The target was the bacterial copper resistance protein CopZ.

Target sequence: MSTTQKTLHVKGMSCGNCAKHVEKAVGALEGVETVAVVLDKEQVTVAFRDDATTLDAISKAIVDADYEVVGEIEG

Starting nanobody, numbered sequentially along the chain: DVQLVESGGGLVQPGGSLRLSCAASGFTFSSYDMGWFRQAPGKEREFIGAISGSGRLLFYAVSEWGRFTISRDNSKNTLYLQMNSLRPEDTAVYYCAALDDGALDDEDDYDYWGQGTLVTVSS

Predicted complex (target, then binder):
Amino acid sequence: MSTTQKTLHVKGMSCGNCAKHVEKAVGALEGVETVAVVLDKEQVTVAFRDDATTLDAISKAIVDADYEVVGEIEG
Amino acid sequence: DVQLVESGGGLVQPGGSLRLSCAASGFTFSSYDMGWFRQAPGKEREFIGAISGSGRLLFYAVSEWGRFTISRDNSKNTLYLQMNSLRPEDTAVYYCAALDDGALDDEDDYDYWGQGTLVTVSS
Repeated sequence: MSTTQKTLHVKGMSCGNCAKHVEKAVGALEGVETVAVVLDKEQVTVAFRDDATTLDAISKAIVDADYEVVGEIEG
Repeated sequence: DVQLVESGGGLVQPGGSLRLSCAASGFTFSSYDMGWFRQAPGKEREFIGAISGSGRLLFYAVSEWGRFTISRDNSKNTLYLQMNSLRPEDTAVYYCAALDDGALDDEDDYDYWGQGTLVTVSS
């Protein structure tokens, strides 16, 4: 089992309830282990099993929850 | 009787590290989101970050930019705050708090509070 950690630049999150909404959407995917949100930096870091889900699926879940995914952040 | 007890505070030099603990009792720990707050002398209490009951959601204030890490161990009913690269402006009383329902960053939504542990960052 292998866990991958990636950070996305996500716009539209304005409060702690937005963080819960993002986690609910992303957490519905199999293989997502943790979701870390830094609101003022507009960053969402997801730890996930890459044999169960993909960063593209995670990004789509965030977009479907009405947030904008600008792209991946390298650190 | 609900109780939250912070520990691990003390005097540390700038650039140092410290790990705070928050021991919980009197409620179902895993059912509550947990938050860390701090209050520096003469300032309003400020939100540091929070972790969901399951530990899956982590939420941080921007001022903690990679220096602070929140974790929990539900088998030990304990919440943690790992603080790295400490600065004199981090000097404050640090509080843990428990949230049943509400906004993670709204102190008025938190149901239970610890007494606080003092962290002093000074040479």

All structures and changes in binding described here were computed from modelled interfaces, and none was measured.

Step 1 made the binder edits D33R in CDR1 and L104T in CDR3, which were expected to reduce affinity. In the starting design, D33 formed a salt bridge with target K20, and L104 lay against the same lysine. The variant could not be placed reliably on the target, but an arginine might repel K20, and threonine would offer less nonpolar surface to its side chain. The starting design remained the incumbent.

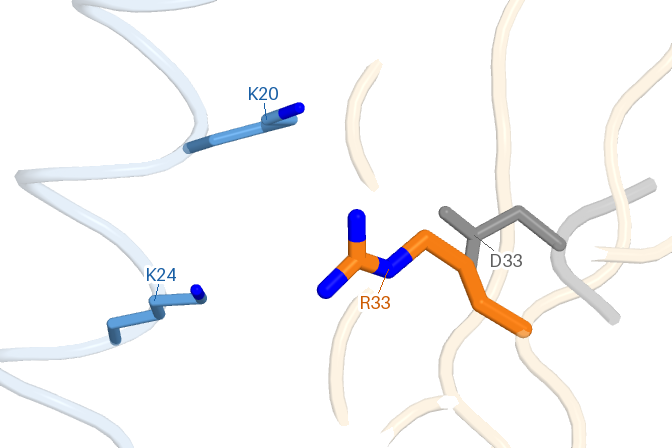
Binder edit D33R with target K20 and K24, showing the old side chain in gray, the new one in orange and target residues in blue. These views use one predicted model apiece and draw its polar contacts as dashes; only those that persist from model to model count as bonds in the text.

Step 2 introduced L57F and L58F in CDR2, and predicted affinity was essentially unchanged. F57 kept the leucine's contacts with target E23 and V35 but lost A19 and K20. F58 preserved the backbone hydrogen bonds to target V35 and V37 and reached T34 as well as A36, while binder R56 gained hydrogen bonds to the backbone of target V32 and E33. Gains and losses may have cancelled, and neither edit was kept.

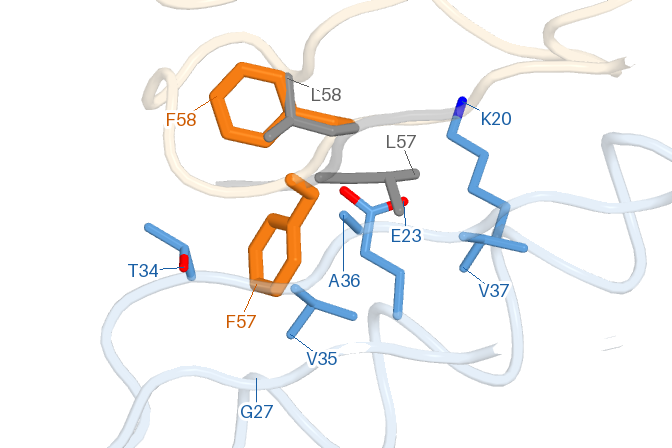
Binder edits L57F and L58F with target K20, E23, T34, V35 and A36.

Step 3 combined G55L, F59R, G102T and L104I, and came out far behind in the prediction. Binder F59 had occupied a largely nonpolar patch formed by target C15, G16, A19, V37 and L39. G55 had grazed target T34, while the G102 backbone and L104 engaged target K20. No dependable complex emerged. Placing a charge in the nonpolar patch was a plausible cause, although the edits were not separated.

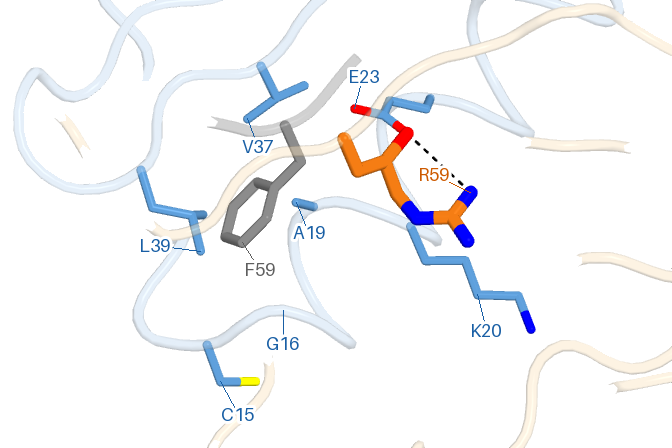
Binder edit F59R with target C15, G16, A19, V37 and L39.

With L57N and L58W, the step 4 variant was predicted to bind much more weakly. Its position on the target was uncertain. Asparagine probably substituted poorly for a leucine resting against target A19, K20, E23 and V35, and tryptophan may have been hard to fit beside target A36.

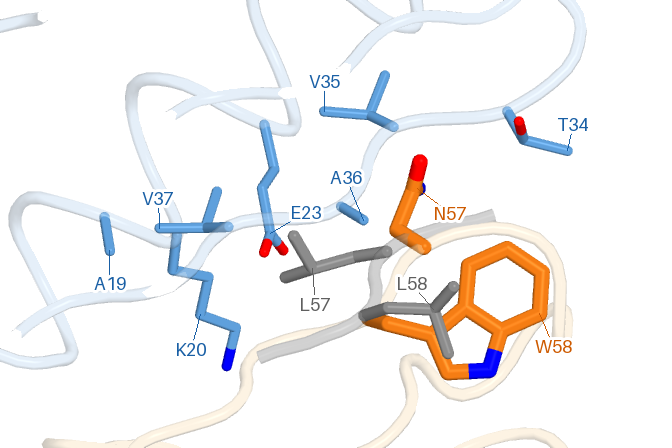
Binder edits L57N and L58W with target A19, K20, E23, V35 and A36.

In step 5, L58V, F59Y, L104Y and D105Y decreased predicted affinity. V58 retained the leucine's contacts, and Y104 still met target K20. However, Y59 lacked the phenylalanine's contacts with target C15 and G16, and Y105 merely leaned on G16, whose backbone D105 had hydrogen-bonded. A looser hold around G16 may explain the decline.

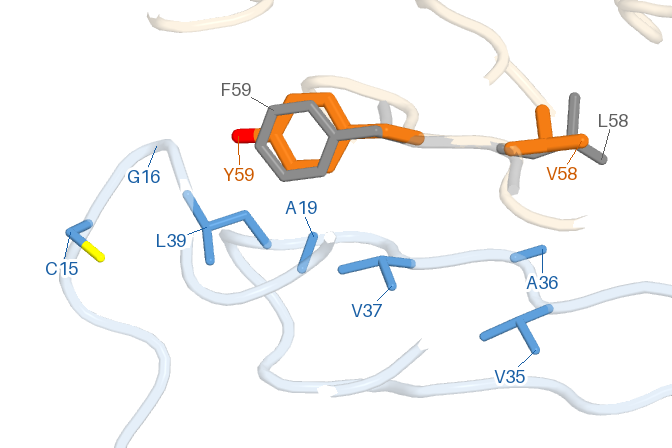
Binder edits F59Y and L58V with target C15, G16, A19, A36, V37 and L39.

Step 6 tested L104Q and D105L, a pair expected to hurt binding. The packing of L104 against target K20 and the hydrogen bond from D105 to target G16 gave way to glancing contacts. This suggested that CDR3 was better served by its original arrangement, with a nonpolar side chain beside the lysine and a hydrogen-bond acceptor facing the target backbone.

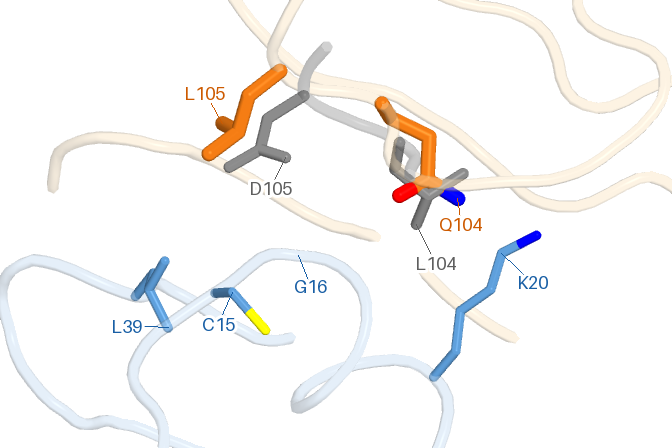
Binder edits D105L and L104Q with target C15, G16, K20 and L39.

Step 7 paired D33Q with L57H, and predicted affinity fell sharply. Glutamine removed the charge that had paired with target K20, while histidine put a polar ring where leucine had met target A19, K20, E23 and V35. Either could have contributed, and the modelled complex was too uncertain to show new contacts.

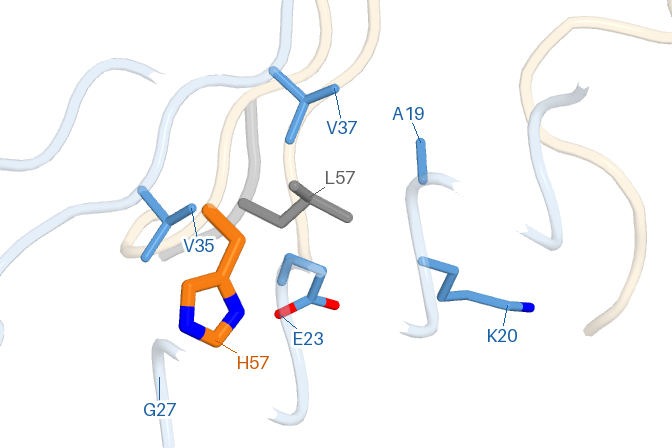
Binder edit L57H with target A19, K20, E23 and V35.

With A103N and L104I, the step 8 variant was predicted to bind more tightly. A103 had only brushed target N17, whereas the longer asparagine settled against it. I104 maintained the contact with target K20 and also reached G16. Fuller coverage of this end of the target helix probably accounted for the gain, though neither edit was tested alone. This variant became the incumbent.

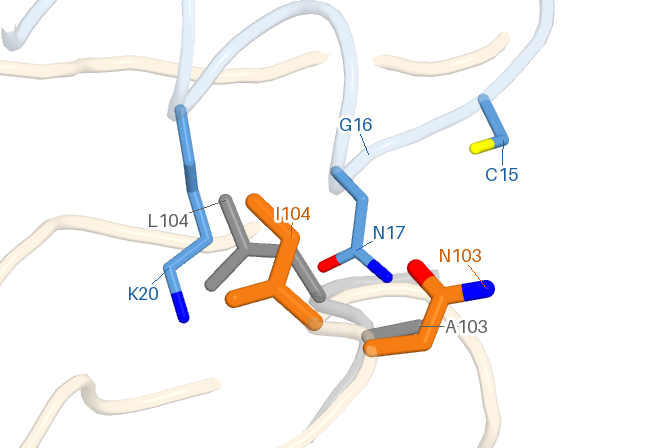
Binder edits L104I and A103N with target C15, G16, N17 and K20.

Step 9 applied L58F and D105Y, which were expected to reduce affinity greatly. F58 again reached target T34, and Y105 lay against target G16 and L39 but lacked the aspartate's hydrogen bond. Elsewhere, binder R56 lost its salt bridge with target E23 and its packing against E23 and G27. New contacts from R56 to the backbone of target V32 and from binder W65 to target V38 apparently did not compensate for the lost polar interactions.

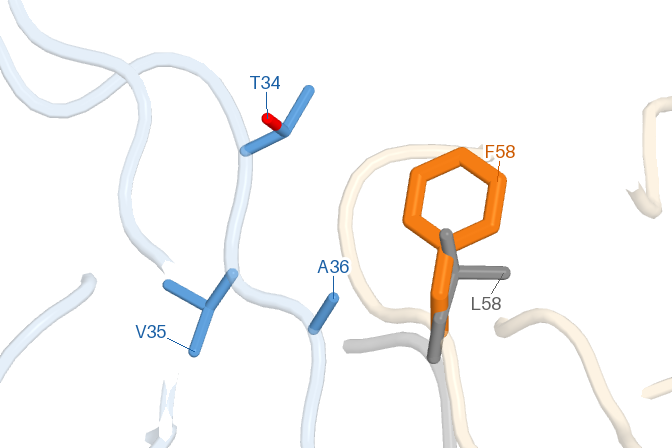
Binder edit L58F with target T34, V35 and A36.

The step 10 variant, carrying R56Q, L57E, I104N and D105Y, came out behind in the prediction. Q56 kept the backbone pairing with target V35 but lost the salt bridge to E23. E57 formed salt bridges with target K20 and K24, yet sat close to the like charge of E23. N104 moved from target G16 and K20 to N17, and Y105 hydrogen-bonded to target E23 instead of G16. Binder F59 also lost target C15, and binder A61 lost its backbone bond to target D40. The new charge pairs seemed insufficient to offset these costs.

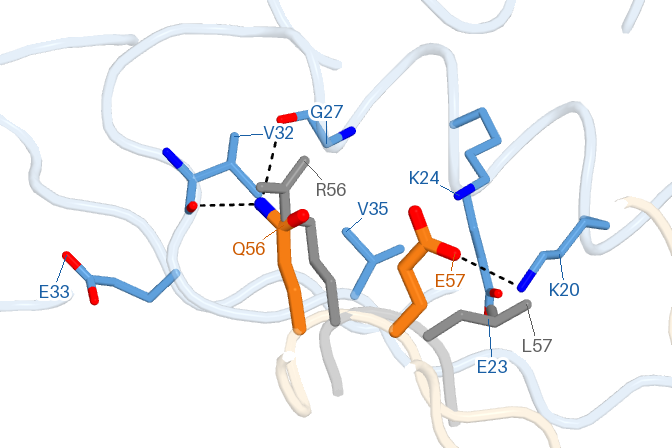
Binder edits R56Q and L57E with target K20, E23, K24, V32 and V35.

In step 11, F59Y and the reversion I104L increased predicted affinity. Y59 covered the same target patch as phenylalanine and added a hydrogen bond to the G16 backbone. L104 matched the isoleucine's contacts, and binder N103 gained contact with target C15. The tyrosine hydroxyl was the likeliest source of the gain, but Y59 had made no such bond in step 5, so its value probably depended on the surrounding residues. The new incumbent differed from the start by F59Y and A103N.

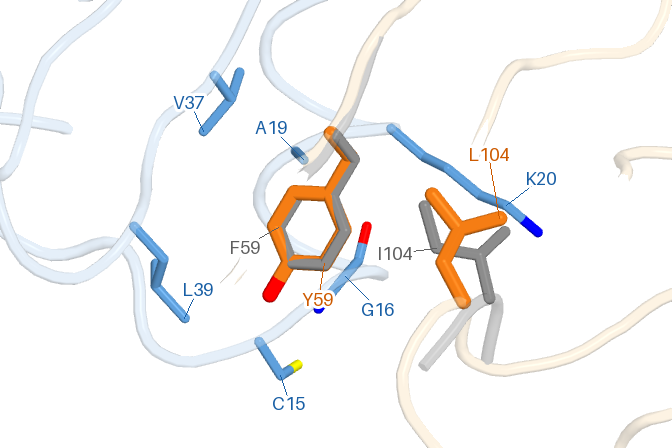
Binder edits F59Y and I104L with target C15, G16, A19, K20, V37 and L39.

Step 12 made D33E and L57M, and the variant was predicted to bind far more weakly. E33 preserved the salt bridge with target K20, but M57 held only target A19 and E23, losing K20 and V35. Binder Y59 and N103 both lost target C15, and L104 lost target G16, although R56 gained a bond to the target V32 backbone. These conservative edits appeared to disturb packing well beyond their own sites.

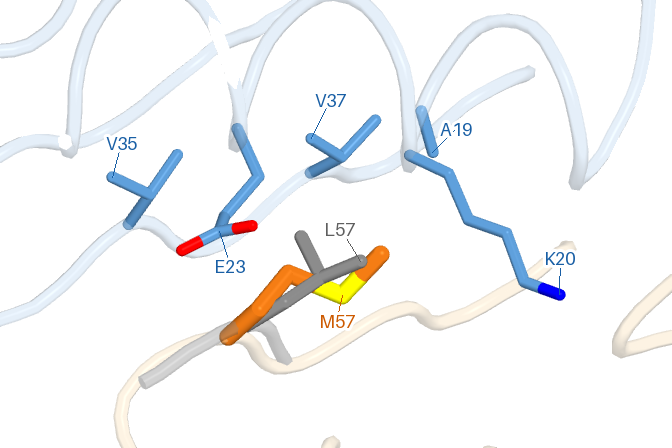
Binder edit L57M with target A19, K20, E23 and V35.

Step 13 introduced S31A in CDR1 and S52G in CDR2, and came out about level in the prediction. Neither position made a persistent contact with the target before or after, consistent with the serine hydroxyls contributing little to the interface. The incumbent was retained.

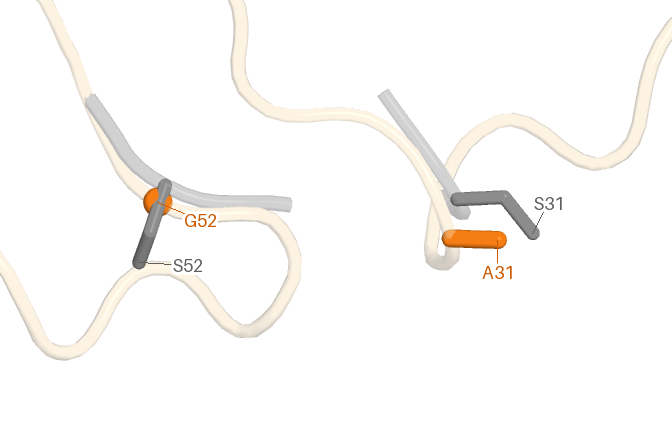
Binder edits S31A and S52G, with no target residue near enough to be drawn.

Step 14 combined Y59F, N103A, L104D and D106Y, which were expected to hurt binding severely. F59 lost target C15 and the hydrogen bond to G16. A103 gave up the asparagine's bonds to the backbone of target G16 and N17, and D104 only skimmed N17 and K20. Target K20 gained a contact with binder Y106 and a bond to the A103 backbone, but lost its bond to binder G102. Binder R56 and L57 also lost some packing. Much of the network around the start of the target helix had thus come apart.

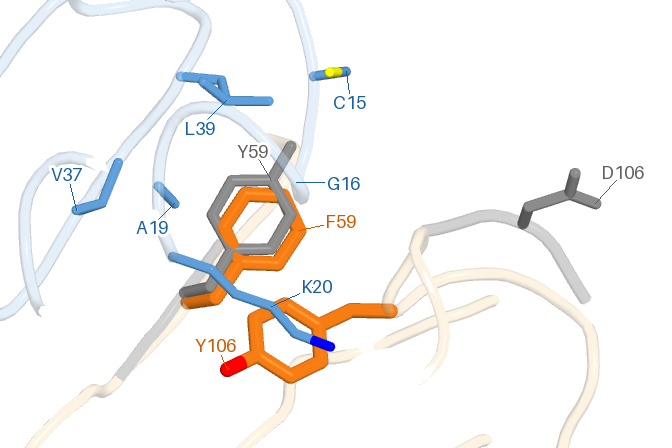
Binder edits Y59F and D106Y with target C15, G16, A19 and K20.

In step 15, S52G, G53P, Y59F and N103A decreased predicted affinity. Positions 52 and 53 had no lasting target contact in either design. F59 again lost target C15 and the G16 hydrogen bond, and A103 retained only a marginal contact with target N17. The two reversions were therefore the more likely cause.

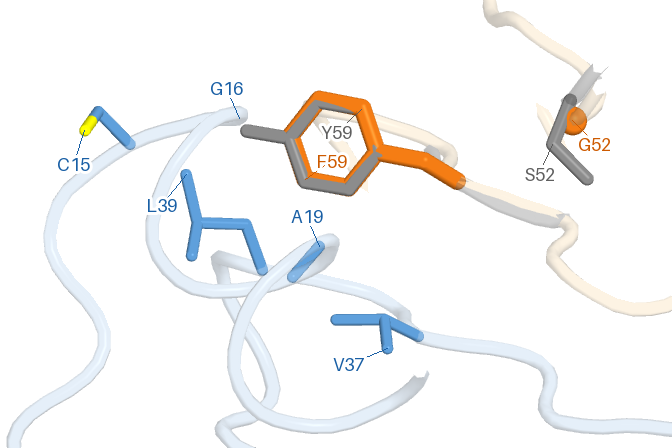
Binder edits Y59F and S52G with target C15, G16, A19, V37 and L39.

Step 16 made D33N, S52G, G53P and D106Y, which together were expected to enhance affinity. None of the new residues engaged the target consistently, and N33 gave up the salt bridge with target K20. Binder L57 also lost target V35, and N103 lost its bond to the target N17 backbone. The contacts did not explain the improvement. All four edits passed into the incumbent.

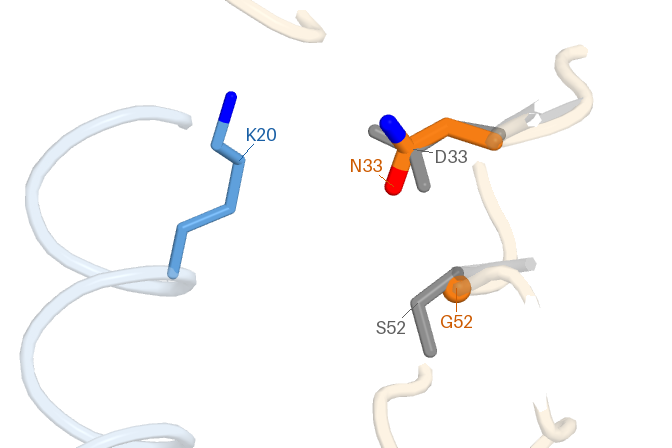
Binder edits D33N and S52G with target K20.

Step 17 introduced L57N and L104N, and predicted affinity dropped steeply. Both leucines had rested against target K20, with L57 also meeting target A19 and E23 and L104 meeting target G16. The variant had no reliable placement, but the asparagines presumably removed the nonpolar surface flanking the lysine. Neither edit was kept.

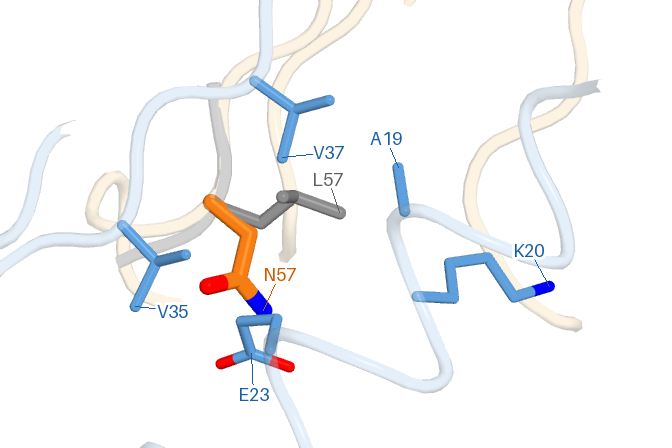
Binder edit L57N, with the variant overlaid on the earlier design's pose, beside target A19, K20, E23 and V35.

The best design overall came from step 16. It carried D33N, S52G, G53P, F59Y, A103N and D106Y, had a confidently modelled interface, and was predicted to bind far more tightly than the starting nanobody.

Final sequence: DVQLVESGGGLVQPGGSLRLSCAASGFTFSSYNMGWFRQAPGKEREFIGAIGPSGRLLYYAVSEWGRFTISRDNSKNTLYLQMNSLRPEDTAVYYCAALDDGNLDYEDDYDYWGQGTLVTVSS

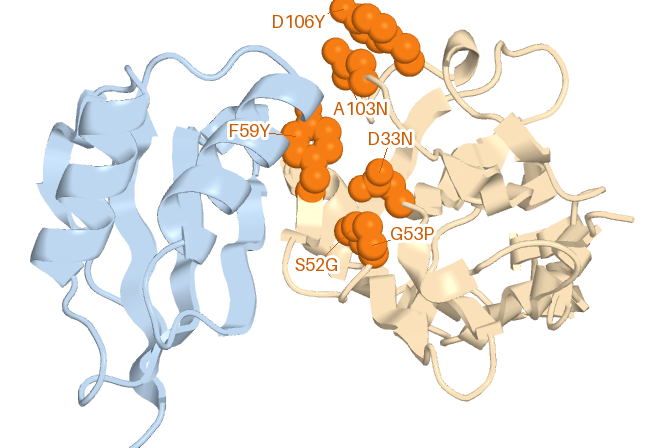
The whole final complex, with the target in pale blue, the binder in pale orange and side chains that differ from the start as orange spheres.

The predictions favored a binder that paired its backbone with a target strand while covering the neighboring helix with side chains. Binder R56, L58, Y60 and A61 made backbone hydrogen bonds along target V35, V37, L39 and D40, and binder S63 extended the interface to target K41. Among CDR2 side chains, the preferred set was arginine at 56 opposite target E23, leucine at 57 against the helix, and an aromatic ring at 59 in the nonpolar patch, ideally a tyrosine able to bond to the target G16 backbone. In CDR3, it was asparagine at 103 beside target C15 and N17, leucine or isoleucine at 104 against target K20, and aspartate at 105 bonding to the G16 backbone. Binder D101 and the G102 backbone gave K20 its polar partners in the final design, where the salt bridge from binder position 33 was dispensable.

The predictions disfavored variants with polar residues or methionine at binder position 57, arginine at 59, polar residues at 104, or tyrosine or leucine at 105, as well as those that lost the salt bridge from R56 to target E23. Extra bulk at 58 brought no evident benefit. Because every step changed several residues together, these preferences for individual positions remained inferences.